Designing an antibody against a STAS domain protein

The target is a STAS domain-containing protein from Alicyclobacillaceae. The site is a mostly helical surface formed by two stretches of its chain, with hydrophobic side chains bordered by charged ones. The binder is an antibody Fv with a heavy and a light chain. All structures and binding effects described here are computed, and none has been measured.

Target sequence: MSLSVQVTQASPQSAVVKVEGEVDIFTVDHLLAAIEKCNAKTIVLNCEGLVFIDSTGIGLLLRKMVELKEQGINVTFDSVPEPIDAILDEMGIYEILDELNGR

Starting design: VH: QVQLRESGPGLVKPSQTLSLTCTVSGDSISPYFYFWNWIRQRPGRGLEWIGYIFGQSLTYYNPSLRSRIAISLETAKNQLSLRLSSVSAADTAIYYCARDRLHVDPDGITLYSDFWGQGTLVTVSS VL: DIQMTQSPSSLSASVGDRVTITCRASHNVSLYVNWYQQKPGKAPKLLIYATSNLESGVPSRFSGSGSRTDFTLTISSLQPEDFAAYYCQQRTLKSSTFGQGTRLEIK

Here is the predicted structure of the unmutated complex.
């Protein structure tokens, strides 16, 4: 199994989605479905176990985060591994996410 | 359906600030769903990207113009604004606003301008 | 940073002709080239996004291809309304560069 996702309800308003493995065109729908099922206003993606994410995964996740922001739901990354962190920063993804999460 | 319309002064004197407004109709201006651009076209020349705004404050500007540009959104008025300071005759152009959509495929992420305003001519002259 | 060079700068053709316009990027831009049409006195209109995706309402005689640094817009059978200027654009979340344009004229 190339992706494992575990949802933990931290409070009535917040959830943590633990992401382990690879996020790509074959696995991203599993992650997106888990995010959609969260009953929370704040969702933190714990990426400590994230091994790989391609541009399809990044783009579809970004689109979902934009959709959820329109519904008043904030999604953030946490514990992103260094190689992936550098890619997201270079692409400008973090600047977009900072803007989404600033309200 | 969605329509964009630029407005502003047709004539601006050198060294002044050019101020333009783009009004969006047929839909609300959504700072979180679209990237809102300004593009210009100087007489007899091609298209030149000025910059965009995403959300309330995330801006990217053309490096050649960056020091003179400010782009902002006024979501309550459904308006996108451009200020270009210290203008000269080289800033005489038709100015367009445009809405960008996000495209995703396996190779990456890009934007494209699916709706454009009709453009407004600004002449910089003494 | 990234330069987009279109060829040719102008082109004369007859109704019914097959026309190709090329766009070359100074650096690898993957598949992220868009194509726009601009008629005199009008705003640009999107034709093709991300190399080969035809925008809704654009006639199927328009197509795009390419990758990395070399991109082509093709009009398979030129119609009278196709005489216009054409621009390629490279586009990322952080940058946008248009080619200098290609003017397509009646021969």
């Amino acid at each position: 199994m190339s992706l494992s996702v575990q949802v933990t309800q931290a409070s009535p308003q917040s959830a943590v989605v633990k992401v382990e493995g690879e996020v790509d065109i074959f696995t991203v729908d599993h992650l997106l479905a888990a995010i959609e099922k969260c009953n929370a206003k704040t969702i933190v993606l714990n990426c400590e176990g994230l091994v790989f994410i391609d541009s399809t995964g990044i783009g579809l996740l970004l689109r979902k985060m934009v959709e959820l922001k329109e519904q008043g739901i904030n999604v953030t990354f946490d514990s992103v591994p260094e190689p992936i962190d550098a890619i997201l920063d270079e692409m400008g993804i973090y600047e977009i996410l900072d803007e989404l999460n600033g309200r | 359906q969605v329509q964009l319309r630029e407005s502003g002064p047709g004539l601006v004197k050198p060294s002044q600030t050019l101020s333009l407004t783009c009004t969006v109709s047929g839909d609300s201006i959504s700072p979180y769903f679209y990237f809102w651009n300004w593009i210009r076209q100087r007489p007899g020349r091609g298209l030149e990207w000025i910059g965009y705004i995403f959300g309330q404050s995330l801006t990217y500007y053309n490096p050649s113009l960056r020091s003179r540009i400010a782009i902002s959104l006024e979501t309550a008025k459904n308006q996108l604004s451009l200020r270009l300071s210290s203008v000269s005759a080289a800033d005489t152009a038709i100015y367009y606003c445009a809405r960008d959509r996000l495209h995703v495929d396996p190779d990456g992420i890009t934007l494209y301008s699916d709706f454009w305003g009709q453009g407004t001519l600004v002449t910089v002259s003494s | 940073d990234i330069q987009m060079t279109q060829s040719p700068s102008s082109l004369s053709a007859s109704v019914g002709d097959r026309v190709t316009i090329t766009c070359r990027a100074s650096h690898n831009v993957s598949l992220y080239v868009n194509w726009y049409q601009q008629k005199p006195g009008k705003a640009p209109k999107l034709l093709i996004y991300a190399t080969s995706n035809l925008e809704s309402g654009v006639p199927s005689r328009f197509s795009g291809s390419g990758s990395r640094t070399d991109f082509t817009l093709t009009i398979s059978s030129l119609q009278p309304e196709d005489f216009a200027a054409y621009y390629c654009q490279q586009r990322t979340l952080k940058s946008s560069t248009f080619g200098q344009g290609t003017r397509l004229e009646i021969k």

Numbering is sequential along each chain. Binder residues are marked heavy or light, and all others belong to the target.

What happens when heavy Tyr32 changes to Phe and heavy Phe54 to Thr? In the starting design, the tyrosine rests against Lys69 and Leu100, and the phenylalanine covers Ile96, Glu99 and Leu100. Predicted affinity is far lower. The variant cannot be placed reliably, so its contacts are unknown. Losing a ring over hydrophobic residues is a plausible cause, but the missing tyrosine hydroxyl could also matter.

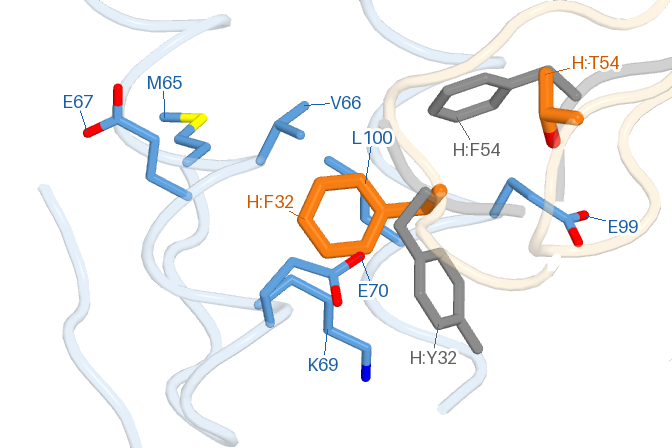
Heavy Tyr32 to Phe and Phe54 to Thr, laid onto the earlier pose near Lys69, Glu99 and Leu100, with old side chains gray, new ones orange and target residues blue. Dashes in these pictures mark polar contacts in a single prediction; the text follows the consensus of the predictions, so the two can differ.

How does light Lys94 to Arg fare? The lysine donates a hydrogen bond to the backbone of Glu90. Computed binding is about the same, and the substitution is not kept. Arginine forms a salt bridge with Glu95 instead, while heavy Asp105 loses a backbone hydrogen bond to Thr56, so gains and losses may cancel.

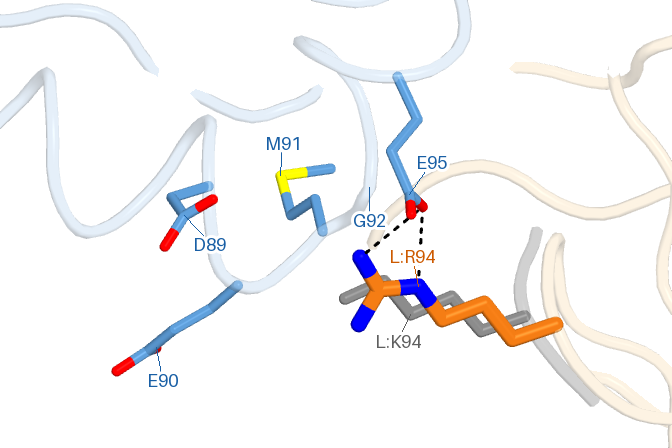
Light Lys94 to Arg, with Glu90 and Glu95.

What if heavy Tyr32 changes to Ser and heavy Leu102 to Gly? The tyrosine meets Lys69 and Leu100, and the leucine, in CDR-H3, touches Leu62. The pair is predicted to impair binding. No dependable pose emerges. Both substitutions strip away nonpolar surface, which probably costs packing, though their shares cannot be separated.

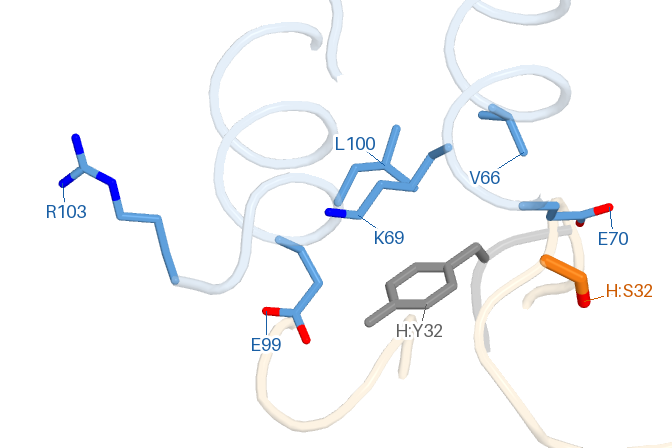
Heavy Tyr32 to Ser, with Lys69, Glu70 and Leu100.

What does heavy Gly55 to Pro do? This CDR-H2 glycine only grazes Glu99. The variant ranks lower in predicted binding. Proline makes just as little contact, and heavy Leu58 loses its backbone hydrogen bond to Glu99, although new contacts appear elsewhere with Thr56, Leu60 and Asp89. Proline's restricted backbone may disturb the way this loop holds the glutamate.

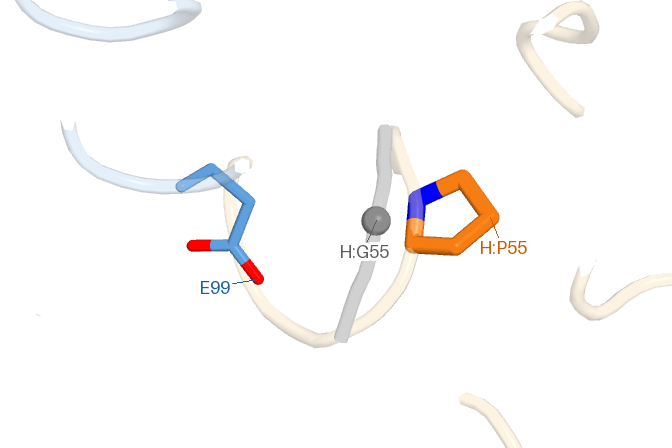
Heavy Gly55 to Pro, beside Glu99.

What comes of reversing a charge with heavy Asp107 to Lys? The aspartate in CDR-H3 just brushes Ser55. Predicted affinity is essentially unchanged, and the starting design remains the running best. Lysine is equally peripheral, which suggests that neither charge finds a partner here.

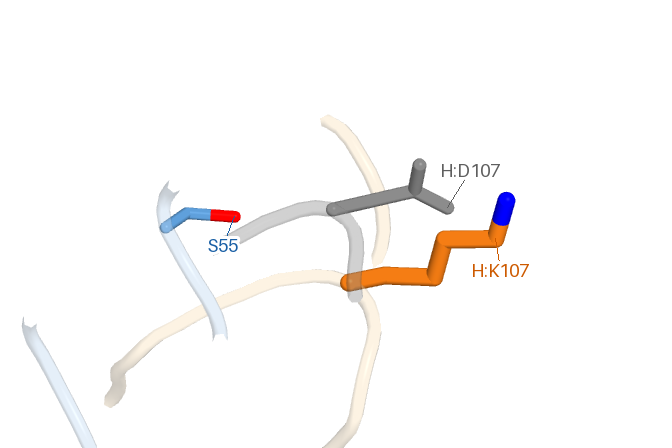
Heavy Asp107 to Lys, beside Ser55.

How do light Tyr32 to Arg and light Lys94 to Arg behave together? The tyrosine has no consistent contact with the target, and the lysine bonds to the Glu90 backbone. Computed binding goes up, and this variant becomes the running best. Light Arg94 pairs with Glu95 and light Leu93 gains contact with Gly92, while heavy Asp105 loses its bond to Thr56 and heavy Ile109 leaves Gly59. Since light Arg94 alone was neutral, light Arg32 seems to contribute, by itself or in combination. It makes no lasting contact, so any explanation, such as attraction to the target's acidic surface, is tentative.

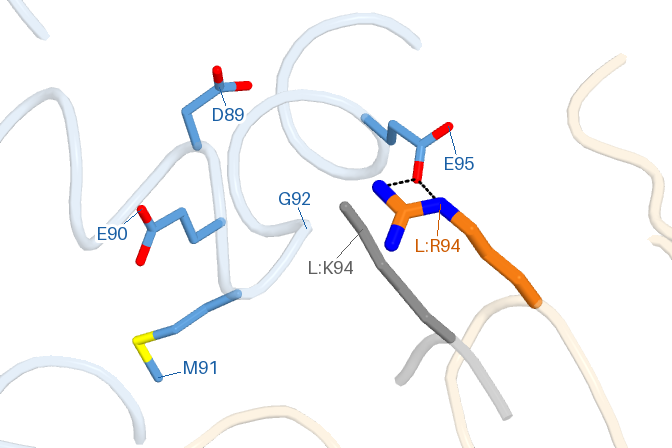
Light Lys94 to Arg, with Glu90, Gly92 and Glu95.

What is the effect of heavy Ile109 to Phe? In the running best, this CDR-H3 isoleucine sits against Ile93. Predicted affinity is lower. The ring reaches Gly59, Leu62 and Met91 as well as Ile93, but light Leu93 loses Gly92. Touching more residues need not mean fitting better, and the ring may be too bulky for the space between the helices.

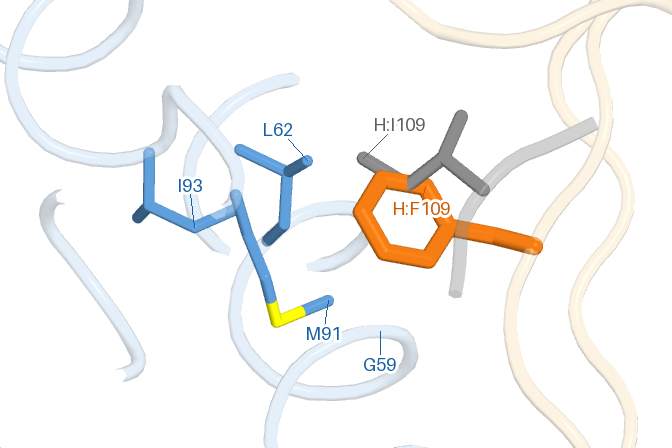
Heavy Ile109 to Phe, with the old binder laid onto the new pose near Gly59, Leu62, Met91 and Ile93.

What follows from heavy Gln56 to Asp with heavy Tyr60 to Thr? The glutamine makes a backbone hydrogen bond to Glu99, and the tyrosine lies against Glu95 and hydrogen-bonds to it. Computed binding goes down. Aspartate keeps the backbone bond but brings a negative charge close to Glu99, and threonine makes no regular contact. Repulsion, the lost hold on Glu95, or both could be responsible.

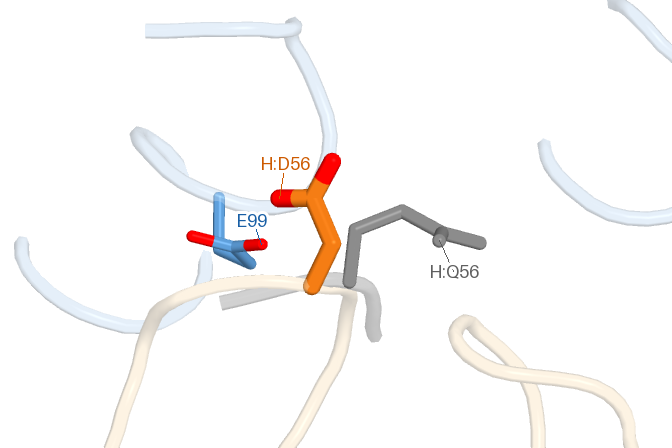
Heavy Gln56 to Asp, beside Glu99.

What does adding a hydroxyl through heavy Phe54 to Tyr do? The phenylalanine contacts Ile96, Glu99 and Leu100. The substitution is predicted to improve binding greatly and joins the running best. Tyrosine stays against Ile96 and Glu99, no longer meets Leu100, and shows no new hydrogen bond. A ring with a polar tip may suit this boundary between hydrophobic and acidic residues, but the contacts do not explain so large a gain.

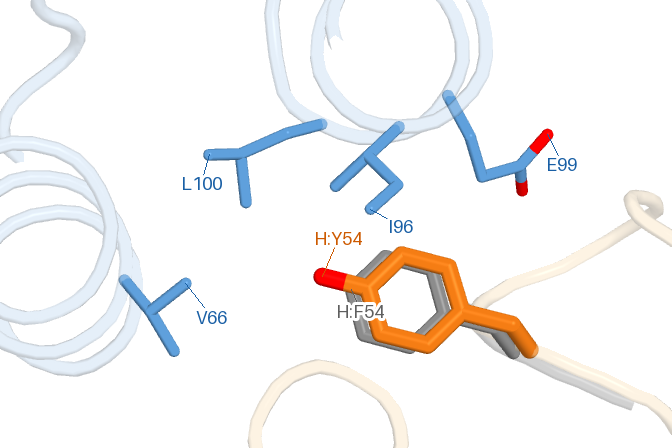
Heavy Phe54 to Tyr, with Ile96, Glu99 and Leu100.

How does heavy Ile109 to Phe fare with heavy Tyr54 in place? The isoleucine still contacts Ile93. Predicted binding ranks lower than for the running best. The ring now lies against Met91, Ile93 and Ile96. A similar cost with a different set of contacts suggests that the compact, branched side chain fits this spot better.

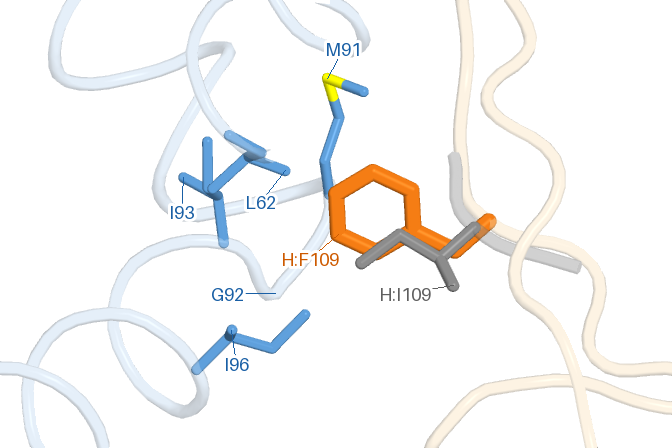
Heavy Ile109 to Phe, with Met91, Ile93 and Ile96.

What if heavy Phe33 to Tyr accompanies heavy Ile109 to Phe? The CDR-H1 phenylalanine touches Val66, Glu67 and Glu70, and the isoleucine touches Ile93. Computed binding goes down sharply. Heavy Tyr33 keeps Val66 and Glu70 but loses Glu67, while heavy Phe109 spreads over Ile58, Gly59, Met91 and Ile93. Heavy Val104 loses Ile58, although heavy Leu58 and Pro106 gain contacts. The drop exceeds that for heavy Phe109 alone, so the tyrosine probably adds a cost in this setting.

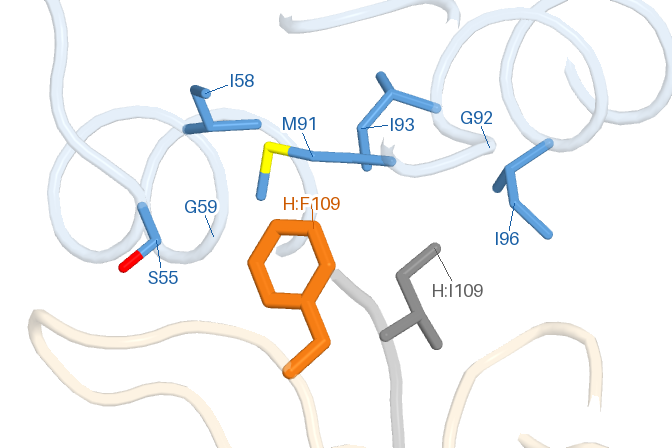
Heavy Ile109 to Phe, with Ile58, Gly59, Met91 and Ile93.

What results from heavy Ile109 to Tyr with light Arg94 to Gln? The isoleucine rests on Ile93, and the arginine forms the salt bridge with Glu95. Predicted affinity is much lower. The variant's position on the target is too uncertain to read contacts from. Glutamine cannot form a salt bridge, and tyrosine brings bulk and a hydroxyl to a hydrophobic spot, so either may contribute.

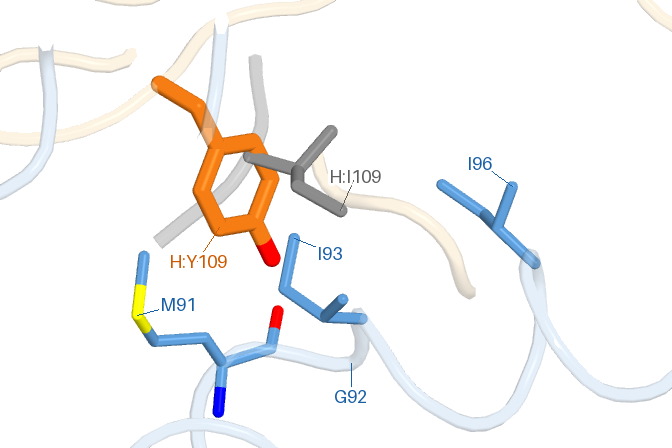
Heavy Ile109 to Tyr, laid onto the earlier pose near Met91, Ile93 and Ile96.

How does heavy Ile109 to Phe combine with light Ser30 to Glu? The isoleucine meets Ile93, while the CDR-L1 serine has no persistent target contact. Together they are predicted to impair binding. The glutamate also stays clear of the target. The ring touches Ser55, Ile58, Gly59, Met91 and Ile93, and heavy Val104 again loses Ile58, while heavy Leu58 and light Arg94 gain contacts. The outcome resembles that of heavy Phe109 alone, so the ring may be enough to account for it.

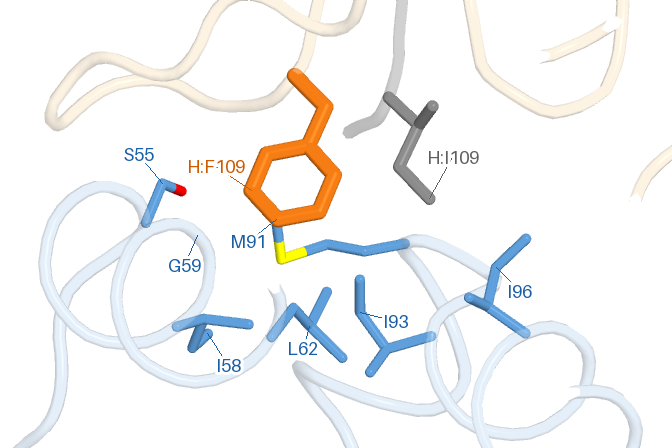
Heavy Ile109 to Phe, with Ser55, Ile58, Gly59, Met91 and Ile93.

What happens with heavy Phe33 to Leu and heavy Leu102 to Phe? The phenylalanine lies along Val66, Glu67 and Glu70, and the leucine at this stage only skims Ile96. Predicted affinity is higher, and both substitutions enter the running best. Heavy Leu33 keeps all three contacts and adds a backbone hydrogen bond to Glu70. Neighbouring heavy Tyr32 also gains packing and a backbone bond with Glu70, and heavy Phe102 settles against Leu62 and Arg63. The smaller leucine may let CDR-H1 approach the helix while the new ring fills spare room, but neither is tested alone.

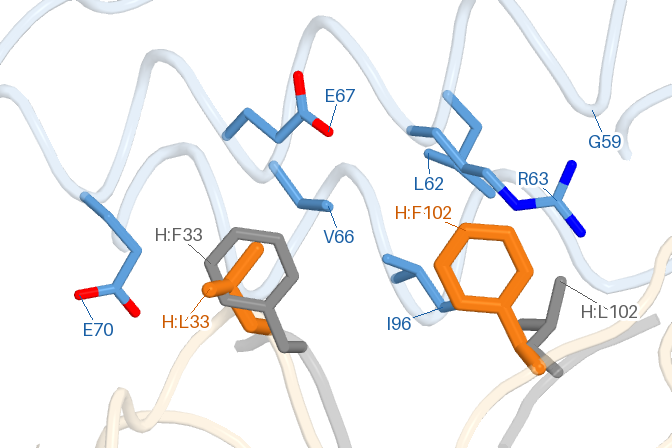
Heavy Phe33 to Leu and Leu102 to Phe, with Leu62, Arg63, Val66, Glu67 and Glu70.

What does heavy Pro106 to Glu change? The proline in CDR-H3 touches Ser55. Computed binding holds about level, and the proline is retained. Glutamate makes the same contact, so this edge of the site appears tolerant of quite different side chains.

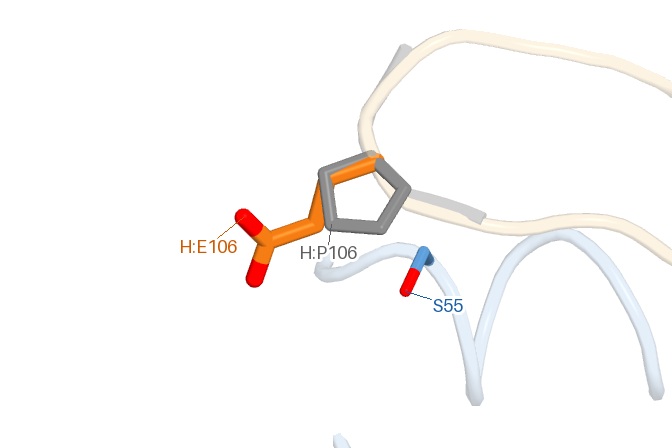
Heavy Pro106 to Glu, beside Ser55.

What about heavy Leu33 to Tyr with heavy Phe102 to Leu? The leucine contacts Val66, Glu67 and Glu70, with a backbone bond to Glu70, and the phenylalanine meets Leu62 and Arg63. This variant ranks lower in predicted binding. Tyrosine touches the same three residues, but heavy positions 32 and 33 both lose their bonds to Glu70, and heavy Leu102 reaches only Leu62. This fits the idea that a ring at heavy 33 holds the loop away, though the lost Arg63 contact may matter too.

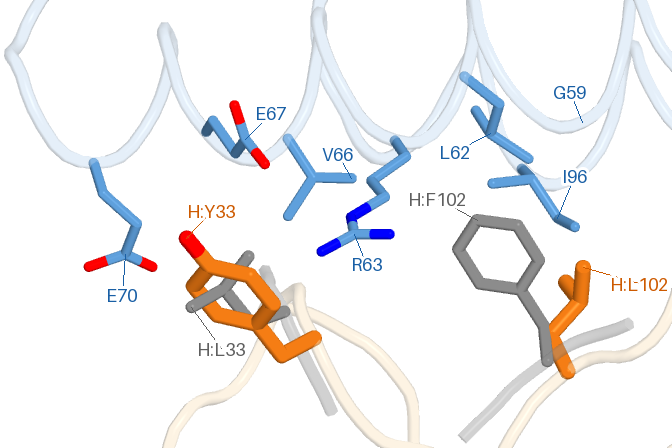
Heavy Leu33 to Tyr and Phe102 to Leu, with Leu62, Arg63, Val66, Glu67 and Glu70.

The best design overall carries heavy Phe33 to Leu, Phe54 to Tyr and Leu102 to Phe, along with light Tyr32 to Arg and Lys94 to Arg. Its predicted affinity is far higher than that of the starting design, and its interface is modelled with confidence.

Final design: VH: QVQLRESGPGLVKPSQTLSLTCTVSGDSISPYLYFWNWIRQRPGRGLEWIGYIYGQSLTYYNPSLRSRIAISLETAKNQLSLRLSSVSAADTAIYYCARDRFHVDPDGITLYSDFWGQGTLVTVSS VL: DIQMTQSPSSLSASVGDRVTITCRASHNVSLRVNWYQQKPGKAPKLLIYATSNLESGVPSRFSGSGSRTDFTLTISSLQPEDFAAYYCQQRTLRSSTFGQGTRLEIK

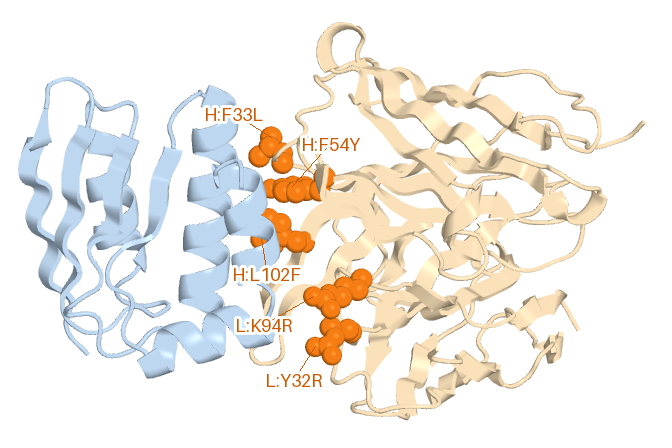
The whole final complex, with the target pale blue, the binder pale orange and side chains that differ from the start as orange spheres.

So what does this target want from a binder? The predictions favor closely fitted nonpolar side chains over its hydrophobic centre: heavy Ile109 against Ile93 and Ile96, supported by heavy Phe35, heavy Val104 and light Leu93. Tyrosine at heavy 54, over Ile96 and Glu99, gives the clearest single gain. Along the helix from Leu62 to Glu70, heavy Leu33 and Phe102 are favored as a pair, with heavy Tyr32 retained.

The acidic rim is met by hydrogen bonds and positive charge. Heavy 32 and 33 bond to Glu70, heavy Gln56 and Ser57 to Glu99, and heavy Tyr60 and light Arg94 to Glu95, with light Arg94 favored in the company of light Arg32. Heavy 106 and 107 appear tolerant. The predictions argue against an aromatic ring at heavy 109 and proline at heavy 55. Less certainly, because these come from paired substitutions, they discourage tyrosine at heavy 33, an acid beside Glu99, loss of the positive charge at light 94, and small side chains at heavy 32, 54, 60 or 102.